Substitutions in a minibinder against a DUF2958 domain-containing protein

The target was a DUF2958 domain-containing protein from Acidithiobacillus caldus.

Target sequence: MEQIISIRKAIAKIRFLPLSKGQAQTLSALCKGEEGEFFRKKIAEIHEIWRGMPCTYETDGEGLNAVAYLHYTLNAWDWYITERDADPDGLGQQQAFGLVCGFERELGYISLEEITAAGAELDLNWDPKPLREIPAKF

Starting binder sequence: PRRRDERRSSSKYDQARRALREVLRRMSAEEREEVIRIVRELIEENADNPRIQQALVFILIVVRAA

Structure prediction before any mutation:
Amino acid sequence: MEQIISIRKAIAKIRFLPLSKGQAQTLSALCKGEEGEFFRKKIAEIHEIWRGMPCTYETDGEGLNAVAYLHYTLNAWDWYITERDADPDGLGQQQAFGLVCGFERELGYISLEEITAAGAELDLNWDPKPLREIPAKF
Amino acid sequence: PRRRDERRSSSKYDQARRALREVLRRMSAEEREEVIRIVRELIEENADNPRIQQALVFILIVVRAA
Repeated sequence: MEQIISIRKAIAKIRFLPLSKGQAQTLSALCKGEEGEFFRKKIAEIHEIWRGMPCTYETDGEGLNAVAYLHYTLNAWDWYITERDADPDGLGQQQAFGLVCGFERELGYISLEEITAAGAELDLNWDPKPLREIPAKF
Repeated sequence: PRRRDERRSSSKYDQARRALREVLRRMSAEEREEVIRIVRELIEENADNPRIQQALVFILIVVRAA
């Protein structure tokens, strides 16, 4: 088990992950600070989750049994990500997939680029769990 | 119109996002930045109204993507 992640490797992973500019800058600074080892390990864990999670269509038919591997928030909106986009030549879908919790709870495609550009932040304390285990907010 | 995904229907979220984007399509970059400024002010002014907050955040996402 690797316990030490270099600052350079952590910064590279931060740039790869779909993050807002502000969050990416904050995480880069935290990876260099007093708690740097904790944040470098956290980034490596999230990066491994991102690499290994299902791709487009791989959770078809699972419904609320699908695992939410990532969680993004912006104010009262939540996005729980079950698939990353790894099908650039597919049916034109260039987006992640998951549970969108805004006006209502609905499965759908999610542009991580769009939501992070608006300021959505990746939840660093998220532990992957099935969608059915995520409480409704209303 | 773009080719639809045969395996999944459009979500209400995606339908609403596309409809709003069409309305915003004719805005200049300057106009979009002004809308963004106003929406952020309204988000702060309505911090204690979750329904209004939800709508304003949605508008912010779509305008920034336009």

All structures and changes in binding described here were predicted by computer, and none was measured in the lab.

Design 1. The starting binder served as the parent, meaning the best design so far. A65Q replaced an alanine in its helix 4 that rested against the target's E114. The design underperformed in silico and was dropped. It could not be placed reliably on the target, so the contacts offered no explanation.

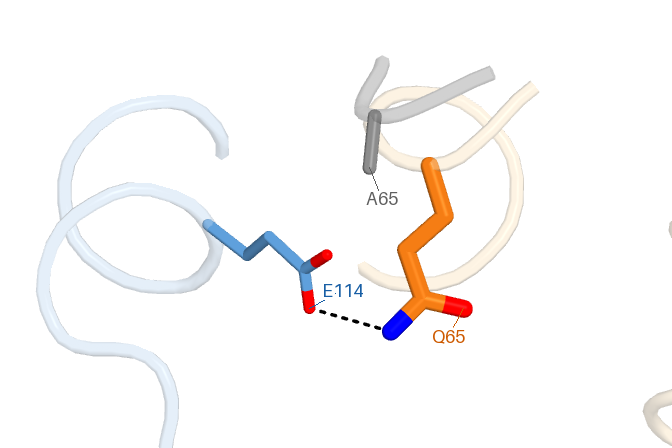
A65Q is shown beside the target's E114, with the old side chain gray, the new one orange and target residues blue. Here and below, any dashes link polar atoms that lie close in one sampled model; the discussion ignores those that don't recur across predictions.

Design 2. S10D changed a helix 1 serine with no lasting target contact, and A65M again replaced the alanine beside the target's E114. Predicted binding was essentially unchanged, and the parent stayed. D10 found no partner, while M65 lay against E114. Since methionine fitted, size alone probably did not explain the glutamine result; this spot may prefer a nonpolar side chain.

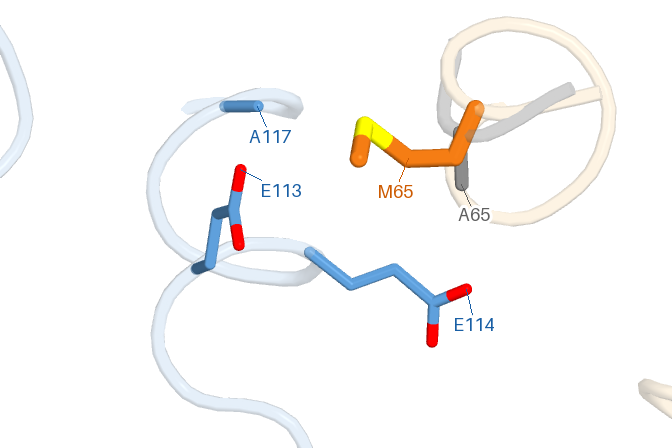
A65M is shown with the target's E113, E114 and A117.

Design 3. D14N altered a helix 2 aspartate that had no consistent contact with the target. Predicted binding improved greatly, and this design became the parent. N14 lay against the target's Y109 and hydrogen-bonded to its backbone. Nearby, the binder's R7 gained a salt bridge to the target's E83 and contacts with F97 and Y109, while its R8 lost its salt bridges. Asparagine can donate a hydrogen bond where charged aspartate cannot, and removing a negative charge probably also suited this acidic surface.

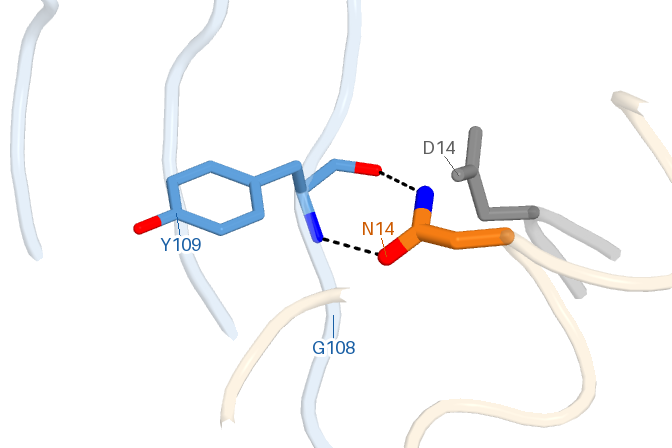
D14N is shown with the target's G108 and Y109.

Design 4. K12P replaced a helix 2 lysine that formed a salt bridge with the target's E104 and a backbone hydrogen bond with E106. F58T replaced a helix 4 phenylalanine lying against the target's W77 and F103. The pair was predicted to impair binding severely and was discarded. P12 touched E106 but made neither polar interaction, and T58 reached only W77. Proline lacks a backbone NH and threonine covers less surface than a ring, so either could have been responsible.

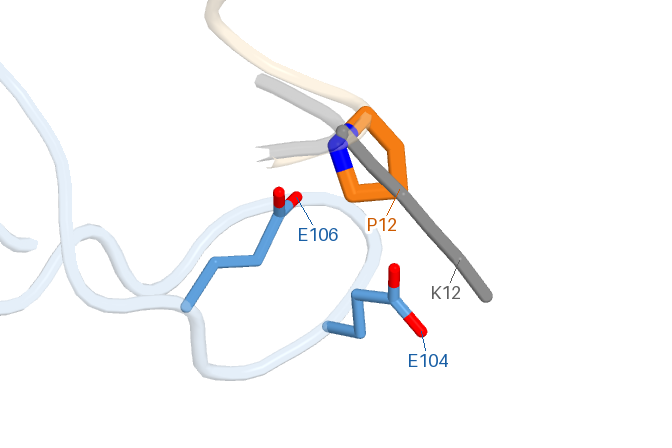
K12P is shown with the target's E104 and E106.

Design 5. R8E changed a helix 1 arginine that hydrogen-bonded to the target's Q95 and touched Y109. R64Y changed a helix 4 arginine that lay over the target's A117 and A118, bonding to the backbone of A117. The design performed about as well as the parent in silico and was not kept. Both new residues preserved the packing but lost the hydrogen bonds, while the binder's R4 picked up Q95. Neither arginine appeared essential.

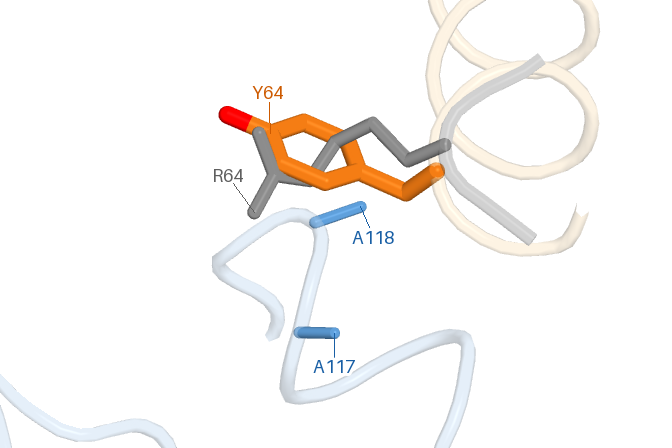
R64Y is shown with the target's A117 and A118.

Design 6. R7E reversed the charge of a helix 1 arginine that formed salt bridges with the target's D60 and E83, lay against Y57, F97 and Y109, and hydrogen-bonded to Y109. Predicted binding hardly moved, so the parent remained. E7 made no lasting contact, but the binder's R4 now paired with D60, and its D5 and R8 engaged the target's Y57. Neighbors in helix 1 apparently compensated: a residue rich in contacts can still be replaceable.

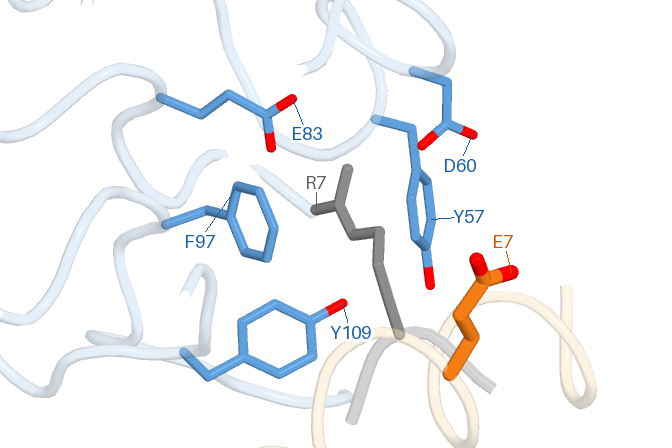
R7E is shown with the target's Y57, D60, E83, F97 and Y109.

Design 7. K12D replaced the lysine paired with the target's E104, and R64W the arginine over its A117 and A118. This design badly underperformed the parent in silico and was set aside. W64 retained the arginine's contacts. D12 kept the backbone bond to the target's E106 but lost the salt bridge and brought a negative charge close to E106. That repulsion was the likelier cause, although it was not tested alone.

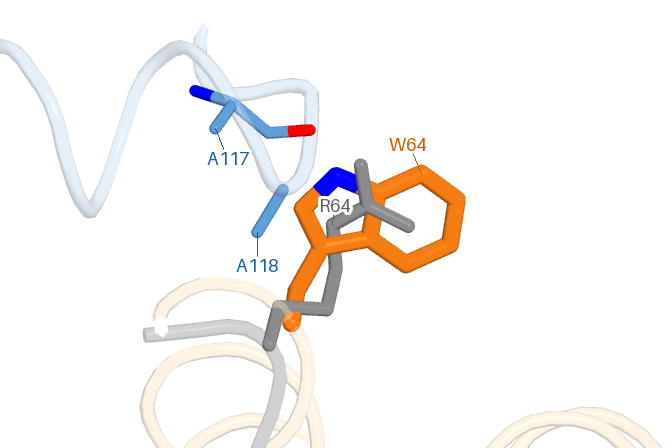
R64W is shown with the target's A117 and A118.

Design 8. R8M replaced the arginine touching the target's Q95 and Y109, and F58L the phenylalanine against its W77 and F103. Predicted binding was reduced, and neither substitution was kept. M8 held Y109 but not Q95, and L58 held W77 but not F103. Because position 8 had tolerated glutamate in design 5, suspicion fell on the leucine, which seemed unable to span both aromatic rings.

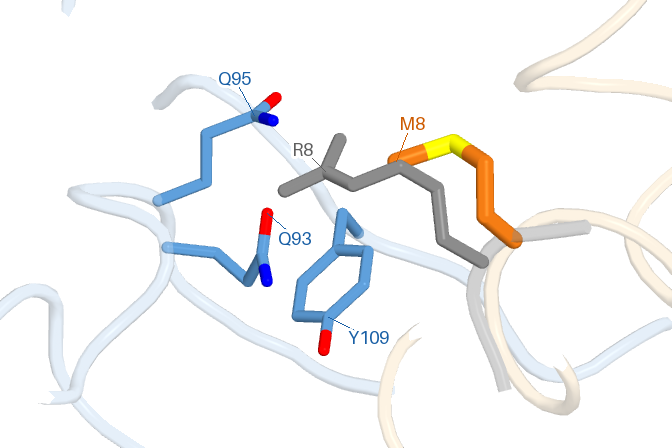
R8M is shown with the target's Q93, Q95 and Y109.

Design 9. R4H changed a helix 1 arginine touching the target's Y57. Y13R changed a helix 2 tyrosine that sat against the target's W77, V100 and E106, hydrogen-bonded to W79, and bonded to E106 through its backbone. Together they were predicted to impair binding sharply and were rejected. No dependable binding arrangement emerged. Putting a charge in the tyrosine's largely hydrophobic site was a plausible cause, but R4H could not be excluded.

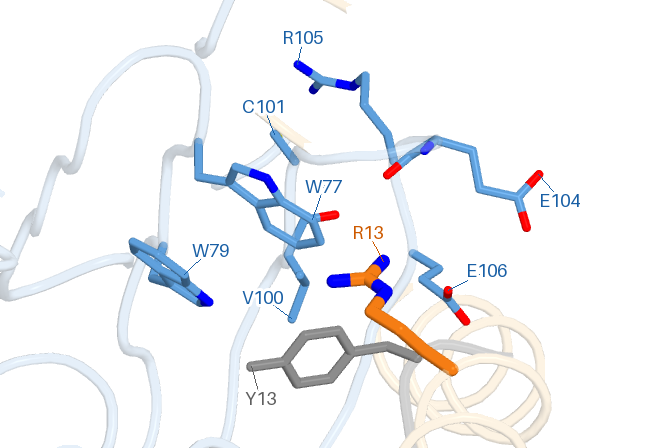
Y13R is laid onto the parent's pose, with the target's W77, W79, V100, C101, E104, R105 and E106.

Design 10. R7Y replaced the arginine bridging the target's D60 and E83, while R17I replaced a helix 2 arginine that lay along the target's E114 and formed a salt bridge with it. Predicted binding fell steeply, and the parent stood. The binder's position was too uncertain to read contacts. Since design 6 had tolerated losing R7, the missing E114 salt bridge or the new side chains themselves may have mattered more.

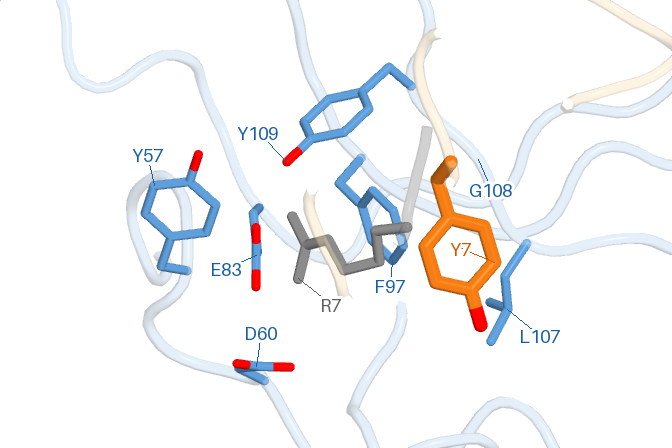
R7Y is shown with the target's Y57, D60, E83, F97, L107, G108 and Y109.

Design 11. R7V changed the same arginine beside the target's D60 and E83, and F58W enlarged the ring lying against its W77 and F103. The design underperformed by a wide margin in silico and was dropped. Again the model gave no trustworthy placement. Tryptophan may have crowded its site, or valine, a poor helix former, may have unsettled helix 1.

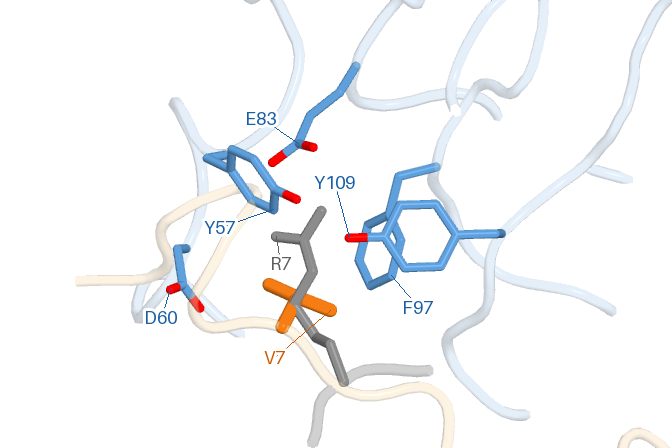
R7V is laid onto the parent's pose, with the target's Y57, D60, E83, F97 and Y109.

Design 12. R7L, at the same acidic patch, was combined with I43V, which shortened a helix 3 isoleucine that only grazed the target's N75. Predicted binding was greatly reduced, and both were discarded. With no reliable complex, the contacts could not say why. Tyrosine, valine and leucine at position 7 had all accompanied large losses whereas glutamate had not, suggesting a preference for polar side chains. Each came with another substitution, however, and I43V might have disturbed the binder's own core.

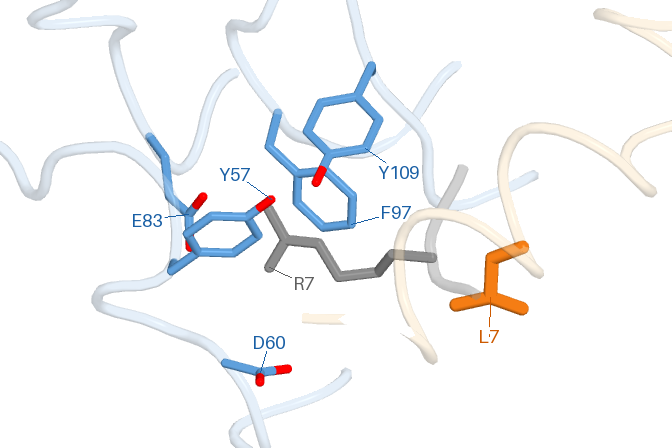
R7L is shown with the target's Y57, D60, E83, F97 and Y109.

Design 13. R3L replaced an arginine near the start of helix 1 that had no persistent target contact. Predicted binding stayed about level, and the parent was retained. L3 did not engage the target either, and although the binder's R7 lost its hydrogen bond to the target's Y109, position 3 seemed to matter little.

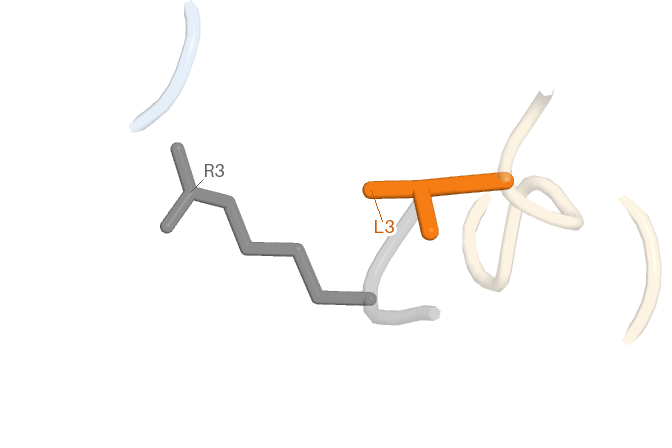
R3L is shown with the old binder laid onto the new pose and no target residue near enough to draw.

Design 14. A16R replaced a helix 2 alanine with no regular target contact. Q54K replaced a helix 4 glutamine that touched the target's A76, W77 and F103, bonded to W77 through its own backbone, and hydrogen-bonded to the backbone of G102. The design outperformed the parent in silico and succeeded it, carrying both substitutions forward with D14N. R16 reached the target's F103 and formed a salt bridge with E104. K54 kept the glutamine's interactions and fitted closer against G102. Added positive charge probably suited the acidic target, though the two contributions were not separated.

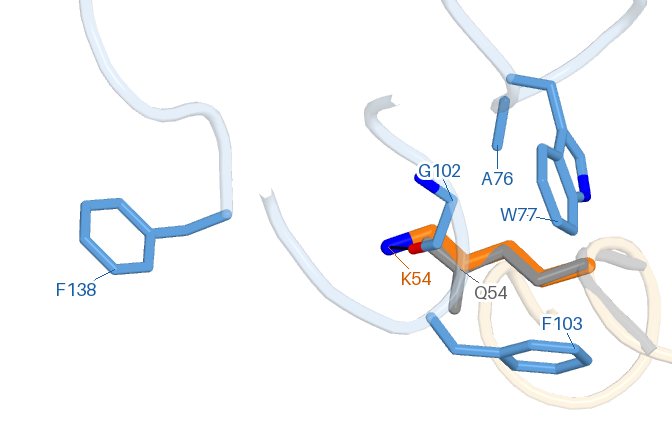
Q54K is shown with the target's A76, W77, G102, F103 and F138.

Design 15. K12R changed a lysine whose only steady contact in the new parent was its backbone bond to the target's E106. Predicted binding was effectively the same, so the lysine stayed. R12 kept that bond, lay against the target's E104 and formed a salt bridge with it. The binder's R16 already paired with E104, so another partner may have added little.

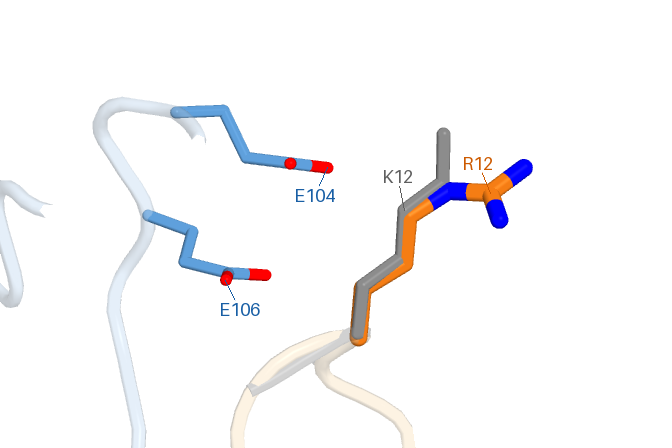
K12R is shown with the target's E104 and E106.

Design 16. Two helix 4 arginines were replaced: R51M changed one with no stable target contact, and R64T the one bonded to the backbone of the target's A117 and resting on A117 and A118. The pair was predicted to improve binding, and this design became the parent. M51 settled against the target's F103, which the binder's R16 released, and T64 still covered both alanines without the hydrogen bond. Methionine against an aromatic ring was a plausible source of the gain, but neither substitution was tried alone.

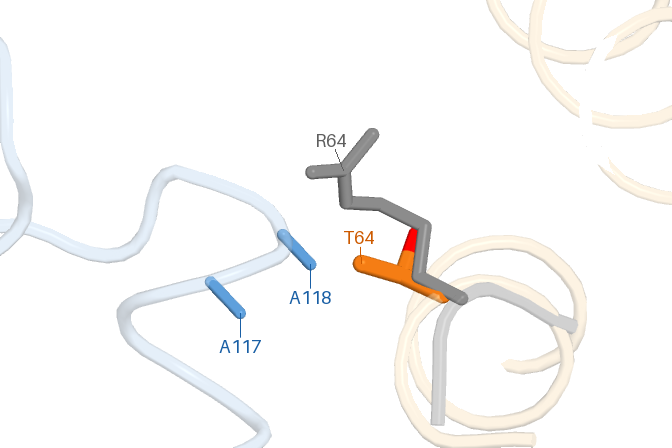
R64T is shown with the target's A117 and A118.

Design 17. K12R, at the residue bonded to the target's E106, was paired with Y13G, which removed the ring that touched the target's W77 and V100 and hydrogen-bonded to W79. Predicted binding dropped sharply, and the parent was kept. R12 touched the target's E104 and both backbone bonds to E106 survived, but the ring's contacts vanished, and the binder's N14 lost the target's Y109. K12R alone had been neutral in design 15, so glycine was the probable cause, emptying the site and perhaps loosening helix 2.

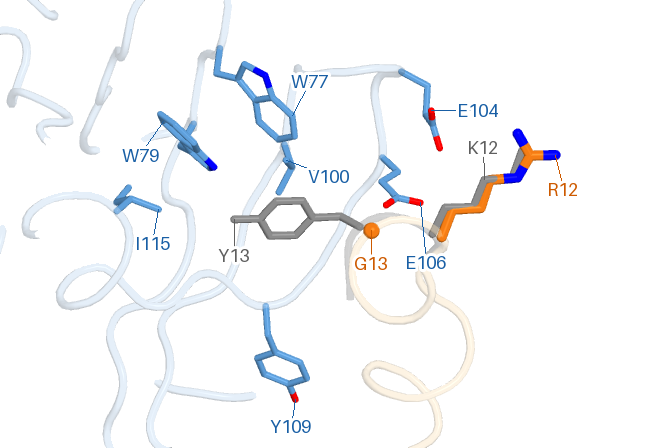
Y13G and K12R are shown with the target's W77, W79, V100, E104, E106, Y109 and I115.

Design 18. K12L and Y13L put leucines at the same two positions, both bonded through their backbones to the target's E106, with the tyrosine also holding W77, W79 and V100. The design heavily underperformed in silico and was rejected. L12 merely brushed the target's E104, and L13 touched W77 and F103 but not V100 or W79. Both backbone bonds disappeared, as did the hold of the binder's N14 on the target's Y109. Hydrophobicity alone seemed unable to replace the tyrosine, although L12 may have contributed.

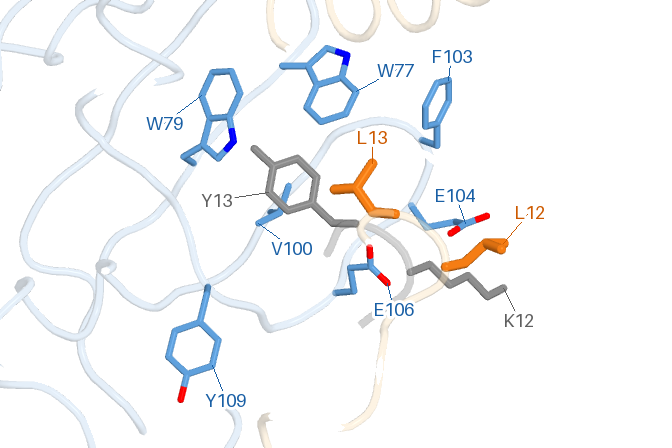
Y13L and K12L are shown with the target's W77, W79, V100, F103, E104, E106 and Y109.

Design 19. R7E replaced the arginine that paired with the target's D60 and E83 and lay against Y57, F97 and Y109, and K12R the lysine bonded to its E106. Predicted binding showed no clear change, and the parent remained. E7 lost the arginine's contacts, while R12 kept the backbone bond and touched the target's E104. The binder's D5 engaged the target's Y57 and Y109, suggesting compensation within helix 1 as in design 6.

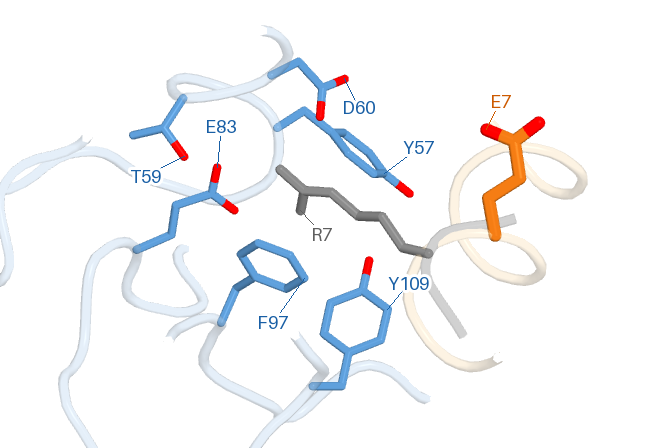
R7E is shown with the target's Y57, T59, D60, E83, F97 and Y109.

The best design overall was design 16, carrying D14N, A16R, R51M, Q54K and R64T. Its interface was modelled with confidence, and it far outperformed the starting binder in silico.

Final binder sequence: PRRRDERRSSSKYNQRRRALREVLRRMSAEEREEVIRIVRELIEENADNPMIQKALVFILIVVTAA

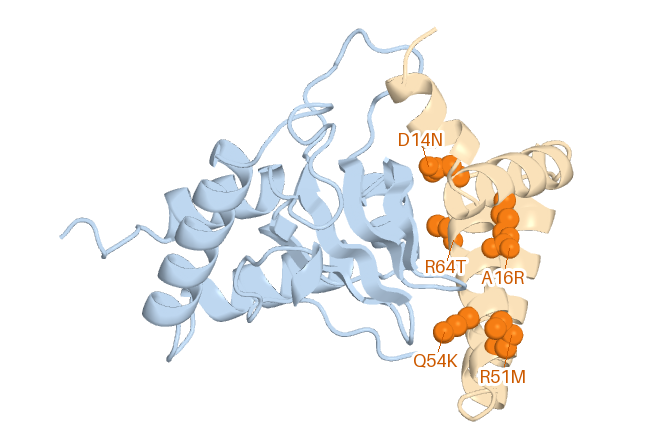
The final complex is shown with the target pale blue, the binder pale orange and the side chains that differ from the start as orange spheres.

The predictions favored an interface carried by binder helices 2 and 4. In helix 2, they favored tyrosine at 13 against the target's W77, W79 and V100, and asparagine rather than aspartate at 14, bonded to the backbone of the target's Y109. Positive residues at 12, 16 and 17 suited the target's E104, E106 and E114. In helix 4, they favored phenylalanine at 58 across the target's W77 and F103, with methionine at 51 and lysine at 54 alongside. The binder's V57 and I61, never varied, covered the hydrophobic surface around the target's L74, W77 and W79. Position 64 accepted several side chains, and 65 took alanine or methionine. Helix 1 could rearrange its contacts, with arginine or glutamate tolerated at 7.

The predictions argued against glutamine at 65 and against replacing Y13. Less firmly, because the substitutions came in pairs, they disfavored aspartate, proline or leucine at 12, a smaller or larger residue at 58, isoleucine at 17, and hydrophobic side chains at 7.